Mutating a nanobody against a His-Me finger endonuclease

Target, the Homburgvirus His-Me finger endonuclease or one domain of it: MAKARDILDAKKWTEIRDFRRYSINRDGEVANNITGHLLKVSFAPRLGYTVKLVDDTSNLQQVVKLADLLARTFVPSVLGATQVVFIDGDKKNLDLNNLEYRL

Starting nanobody, numbered sequentially along the chain: EVKLVESGGGLVQPGGSLRLSCAASGSISSYRIMGWYRQTPGKQRDLVADIFSDGIKNYGDSVKGRFTISRDNTKNTVYLQMNSLKPEDTAVYYCYGYSSDFEAYWGQGTQVTVSS

Co-folded model of the target and the binder:
Amino acid sequence: MAKARDILDAKKWTEIRDFRRYSINRDGEVANNITGHLLKVSFAPRLGYTVKLVDDTSNLQQVVKLADLLARTFVPSVLGATQVVFIDGDKKNLDLNNLEYRL
Amino acid sequence: EVKLVESGGGLVQPGGSLRLSCAASGSISSYRIMGWYRQTPGKQRDLVADIFSDGIKNYGDSVKGRFTISRDNTKNTVYLQMNSLKPEDTAVYYCYGYSSDFEAYWGQGTQVTVSS
Repeated sequence: MAKARDILDAKKWTEIRDFRRYSINRDGEVANNITGHLLKVSFAPRLGYTVKLVDDTSNLQQVVKLADLLARTFVPSVLGATQVVFIDGDKKNLDLNNLEYRL
Repeated sequence: EVKLVESGGGLVQPGGSLRLSCAASGSISSYRIMGWYRQTPGKQRDLVADIFSDGIKNYGDSVKGRFTISRDNTKNTVYLQMNSLKPEDTAVYYCYGYSSDFEAYWGQGTQVTVSS
């Protein structure tokens, strides 16, 4: 029988650094590893798409940009670059090809 | 076969203490996370506390400072020391383990009742 993890693995889920209760896939879906449920994704004009995660060392929910999670998980890093940008300028376009680090 | 077995629940007066234990048995060699959720009738399960295999701990807001979680990795056992208990802590406490195989397992639950 497929376990909840096996169903999630069909989409190639990666555990999120500093938020190890959660995993993310290349489509930008975020799942709770314990409950198996997908997290609600919100949109804010200044932040873009966000999710609320409980970080590993605190019990506070943090609002985290989905683009930042996708980039640090799947986009090659650039030494000294911490800013994730949308190549086409559209914060709703989370395609990995539209995300890059810039100095 | 994987089994998580809770113990230590019961009836206690306000201000009292209880210690919950949960032992995992079966074929799983290690657990990445072990911890506790609790549930009152008609509500969703709430995180009480959990602890990573490297010792990082997390607590729900309502239990911080009163509850202490610990684990023994060699026995795959997690403990919850509950001090200064309040009536609002009354719930079924469920143990869980997130295994090295990336699978979540749940215990059957143990009742904790805090009342005079």

All structures and binding effects described here came from computation, not measurement.

1. The first design changed asparagine 58 to glycine in the binder's CDR2. Asn58 had no known contacts, because the starting nanobody could not be placed reliably on the target. As a result of the mutation, predicted affinity increased greatly, and this design became the running best. Gly58 lay lightly against target Arg21 and Asn59. Glycine has no side chain and allows unusual backbone angles, either of which may have helped CDR2 settle.

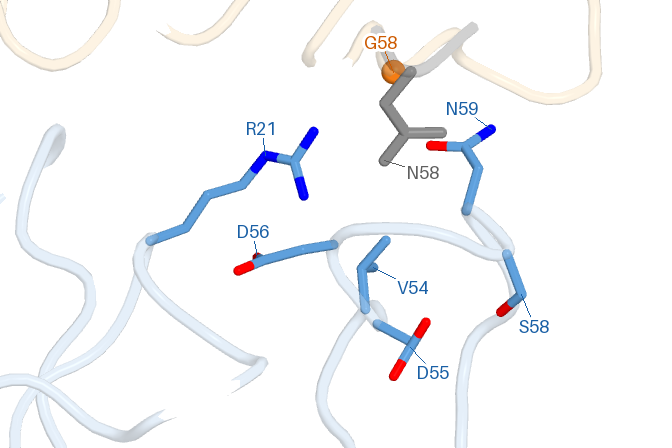
Asparagine 58 to glycine near target Arg21 and Asn59, with the old side chain gray, the new one orange and target residues blue. In every panel, a dashed line is a polar contact in that particular model; only those that persist from model to model count as bonds in the text.

2. Phenylalanine 52 to glycine removed a CDR2 ring that rested against target Arg20, Arg21 and Asp56. Compared with the running best, the variant's predicted binding was judged far worse. No dependable binding arrangement emerged. Aromatic rings pack well against arginine side chains, so Phe52 probably served as an anchor.

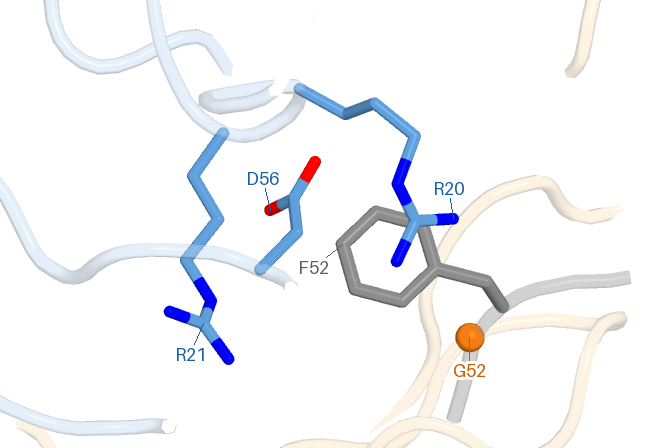
Phenylalanine 52 to glycine, with target Arg20, Arg21 and Asp56.

3. Phenylalanine 102 to methionine altered a CDR3 residue that grazed target Arg5 and Glu15. The modelled interface was plausibly less stable afterward, and Phe102 stayed. Methionine grazed the same residues, so the contacts did not explain the loss, though a flexible chain generally costs more to hold still than a ring.

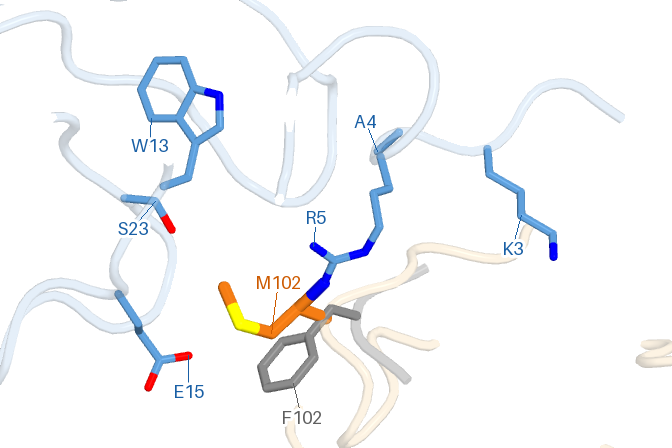
Phenylalanine 102 to methionine, with target Arg5, Trp13 and Glu15.

4. Phenylalanine 102 to isoleucine replaced the same ring, at the edge of target Arg5 and Glu15, with a branched side chain. The mutation sharply reduced predicted binding relative to the running best. The nanobody's position became uncertain. Being hydrophobic was apparently not enough here, and shape may have mattered.

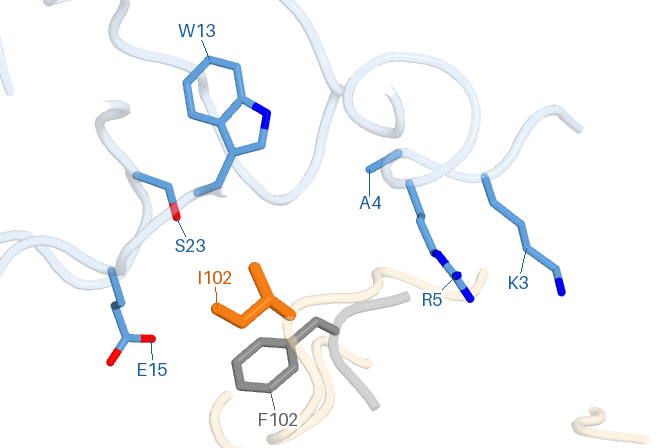
Phenylalanine 102 to isoleucine, with target Arg5, Trp13 and Glu15.

5. Glycine 58 to proline stiffened the binder where it brushed target Arg21 and Asn59. The predicted consequence was weakened binding, so Gly58 remained. Pro58 pressed against target Arg21, and binder Ile56 gained packing with target Thr57. Proline's restricted backbone may have cost more than these contacts returned.

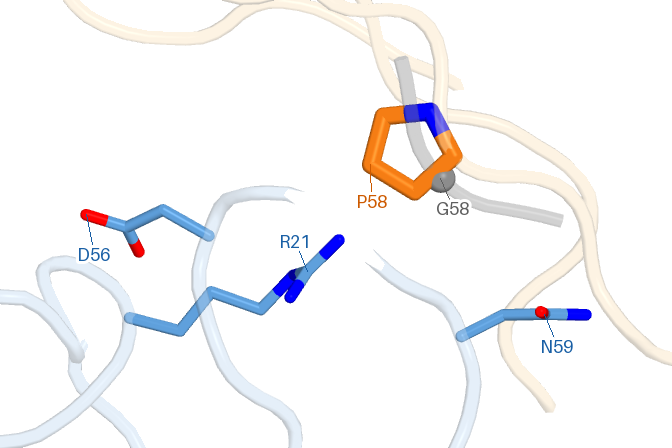
Glycine 58 to proline, with target Arg21, Asp56 and Asn59.

6. Phenylalanine 102 to valine shortened the side chain that skimmed target Arg5 and Glu15. Computed affinity decreased as a result, and the mutation was dropped. Val102 kept a faint contact with target Arg5 but no longer reached Glu15. All the nonaromatic replacements had lost ground, suggesting that a ring was useful, although why isoleucine fared worst was unclear.

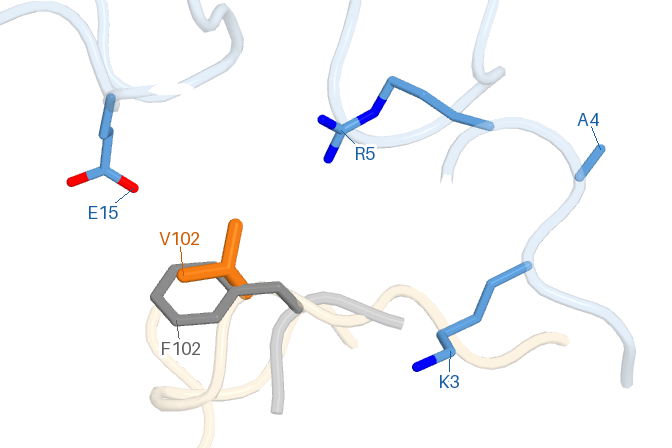
Phenylalanine 102 to valine, with target Arg5 and Glu15.

7. Glycine 58 to alanine added a methyl group where the binder just met target Arg21 and Asn59. Set against the running best, its predicted binding was judged worse. Ala58 packed against target Asn59, binder Tyr37 gained a hydrogen bond to target Asn32, and binder Ile56 settled against target Thr57. The added contacts did not account for a loss, but even a methyl group might have shifted the backbone unfavorably.

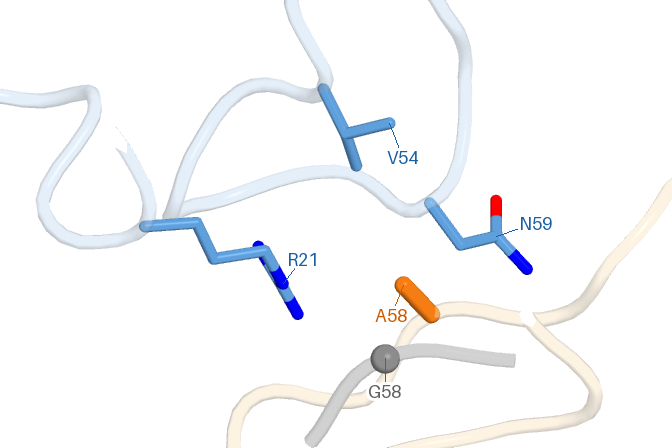
Glycine 58 to alanine, with target Arg21, Val54 and Asn59.

8. Glycine 58 to leucine put a larger hydrophobic group at that light contact with target Arg21 and Asn59. The resulting interface was predicted to be less stable, and glycine was retained. Leu58 nestled against target Arg21, Val54 and Asn59, and binder Ile56 against target Thr57. However, binder Tyr59 lost its backbone hydrogen bond to target Asn59, suggesting that making room for leucine disturbed the neighboring chain.

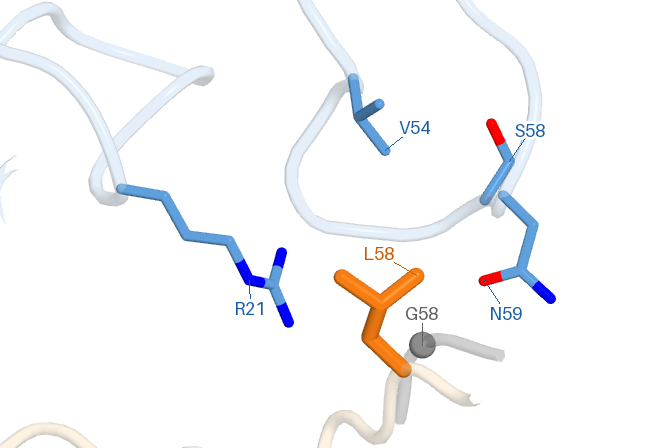
Glycine 58 to leucine, with target Arg21, Val54 and Asn59.

9. This design combined isoleucine 33 to alanine in CDR1 with aspartate 54 to asparagine in CDR2. Ile33 had leaned on target Arg21, and Asp54 had formed a salt bridge with target Arg20. Together the mutations greatly reduced predicted binding, and neither was kept. The complex could not be modelled with confidence. Lost packing, lost charge or both could have been responsible.

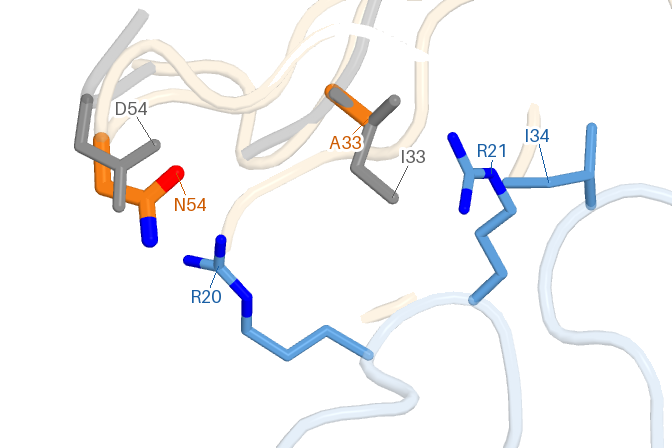
Isoleucine 33 to alanine and aspartate 54 to asparagine, laid onto the earlier design's pose, with target Arg20, Arg21 and Ile34.

10. Glycine 58 to histidine introduced a polar ring where the binder brushed target Arg21 and Asn59. The computed consequence was greatly weakened binding, leaving the running best unchanged. As with the original asparagine, no reliable placement was found. Both side chains are flat and polar, and perhaps neither could be accommodated against the target here.

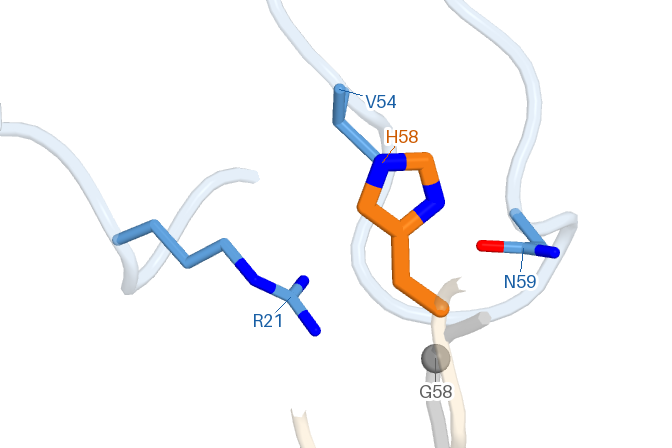
Glycine 58 to histidine, with target Arg21, Val54 and Asn59.

11. Aspartate 54 to glutamate lengthened the binder's salt-bridge partner for target Arg20. As a result, predicted affinity increased, and this design became the running best. Glu54 kept the salt bridge. Its extra methylene group may have let the carboxylate meet the arginine with less strain.

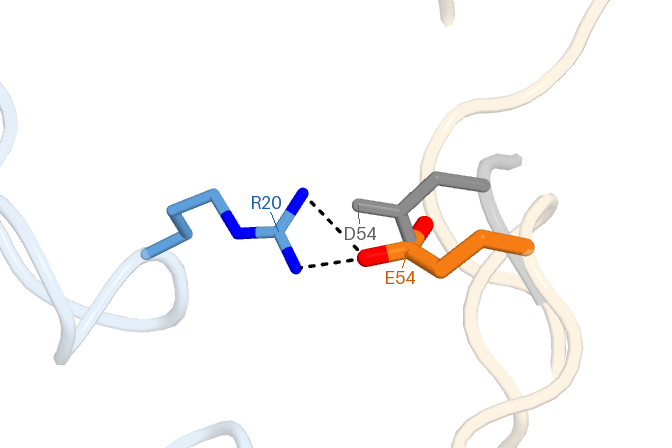
Aspartate 54 to glutamate, with target Arg20.

12. Tyrosine 105 to arginine changed a CDR3 residue that had no lasting contact with the target. Measured against the running best in the models, binding was judged worse, so Tyr105 stayed. Arg105 found no consistent partner either, leaving the loss unexplained by contacts. Altered loop support or an unwelcome positive charge were possibilities.

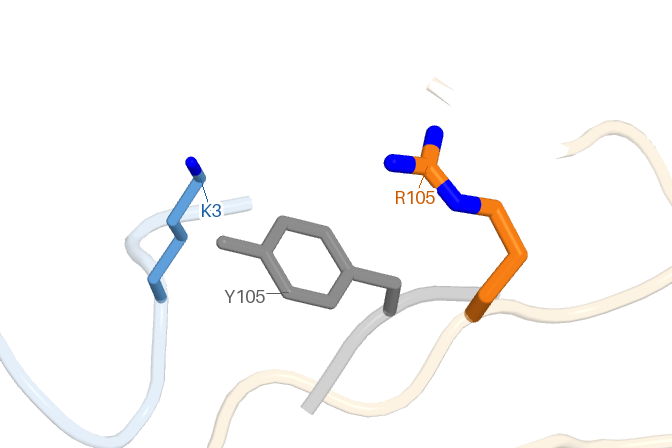
Tyrosine 105 to arginine, with target Lys3.

13. This design combined isoleucine 56 to tyrosine in CDR2 with phenylalanine 102 to tyrosine in CDR3. Ile56 had only skimmed target Arg20, Asp56 and Thr57, and Phe102 target Arg5 and Glu15. The modelled interface was plausibly more stable afterward, and both mutations entered the running best. Tyr56 packed against target Thr57, and Tyr102 against target Glu15. A broad ring with a polar tip may have suited these polar surfaces, but neither mutation was tested alone.

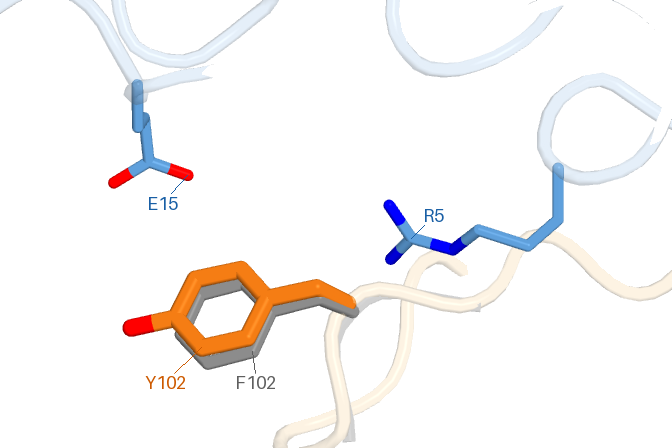
Phenylalanine 102 to tyrosine, with target Arg5 and Glu15.

14. Glycine 58 to serine offered a small polar group where the binder grazed target Arg21 and Asn59. The mutation reduced predicted binding relative to the running best and was discarded. Ser58 did form a hydrogen bond to target Asn59. Every side chain tried here had nevertheless trailed glycine, which pointed to a need for close approach or backbone freedom.

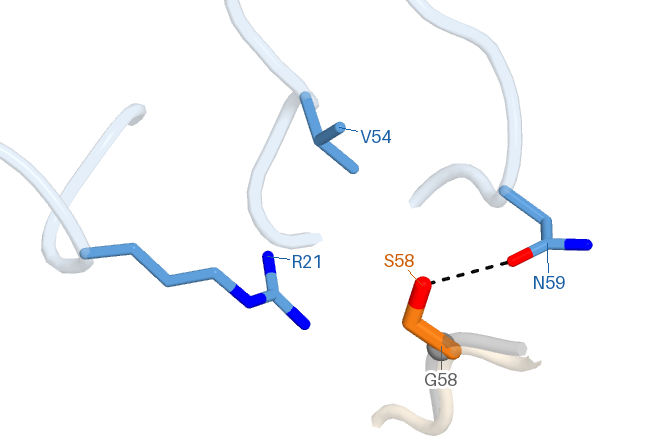
Glycine 58 to serine, with target Arg21, Val54 and Asn59.

15. Lysine 57 to threonine removed a CDR2 charge that made only slight contact with target Asn59. The predicted consequence was preserved binding, and the running best kept Lys57. Thr57 brushed target Arg21 and Asn59, while binder Tyr56 gained packing with target Asp56. Neither lysine's length nor its charge seemed important here.

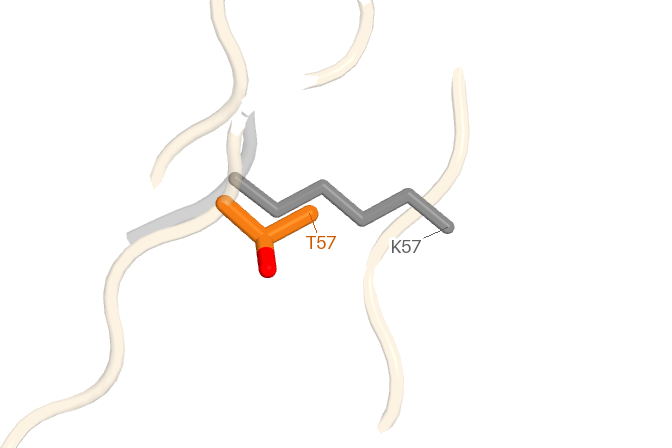
Lysine 57 to threonine, with no target residue close enough to be drawn.

16. Alanine 104 to tyrosine enlarged a CDR3 residue that sat against target Ile34. Predicted affinity fell steeply as a result, and Ala104 remained. Tyr104 packed against target Ala4 and Asn33 and hydrogen-bonded to the latter, while binder Gln44 met target His37. Binder Tyr98 gained packing with target Glu15, but lost its hydrogen bond to target Asn33 and its packing with Asn33 and Ile34. The new ring probably displaced a better-placed neighbor.

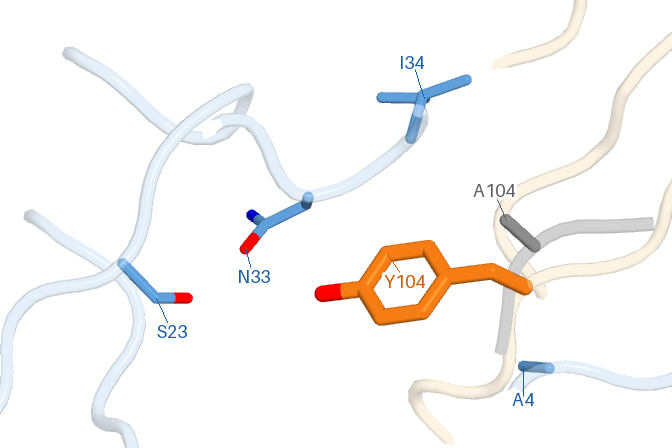
Alanine 104 to tyrosine, with target Ala4, Asn33 and Ile34.

17. Arginine 32 to lysine changed a CDR1 residue that formed a salt bridge with target Glu15 but also lay close to the positive target Arg20. Compared with the running best, its predicted binding was judged better, and the mutation was kept. Lys32 retained the salt bridge without crowding target Arg20, so reduced repulsion was the likely benefit. Binder Tyr56 also gained packing with target Asp56, though that contact had brought no clear gain in design 15.

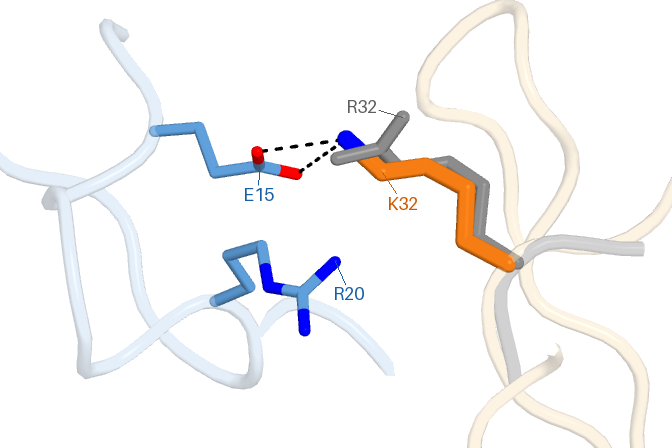
Arginine 32 to lysine, with target Glu15 and Arg20.

Design 17 was the best overall, carrying Lys32, Glu54, Tyr56, Gly58 and Tyr102. Its interface was modelled confidently, and its predicted binding was far better than that of the starting nanobody.

Final sequence: EVKLVESGGGLVQPGGSLRLSCAASGSISSYKIMGWYRQTPGKQRDLVADIFSEGYKGYGDSVKGRFTISRDNTKNTVYLQMNSLKPEDTAVYYCYGYSSDYEAYWGQGTQVTVSS

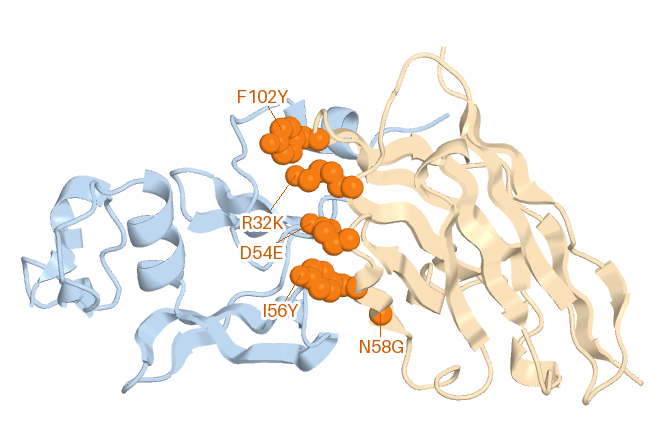
The whole final complex, with the target pale blue, the binder pale orange and side chains that differ from the start as orange spheres.

For this target, the predictions favored acidic and aromatic groups around its Arg20 and Arg21. Binder Glu54 and Asp50 formed the respective salt bridges, the ring of binder Phe52 lay against both arginines, and binder Ile33 supplied hydrophobic packing against Arg21. Nearby, the models preferred glycine at binder position 58 and tolerated lysine or threonine at 57. They favored lysine at 32, opposite target Glu15, and the pair of tyrosines at 56 and 102, against target Asp56, Thr57 and Glu15.

The other main patch centered on target Ile34, which was enclosed by binder Tyr37, Tyr96, Tyr98, Trp106 and the small Ala104. Binder Tyr98 also hydrogen-bonded to target Glu15 and Asn33, binder Trp106 hydrogen-bonded to the backbone of target Ile34, and binder Glu103 paired with target Arg5. Of the binder residues in this group, only Ala104 was tested by mutation.

The predictions argued against any of the tested side chains at binder position 58, losing the ring at 52 or 102, and trimming 33 while neutralizing 54. They also disfavored a bulky ring at 104, arginine at 105 and a positive charge close to target Arg20. Extra contacts alone were a poor guide to predicted binding, especially when they displaced existing hydrogen bonds.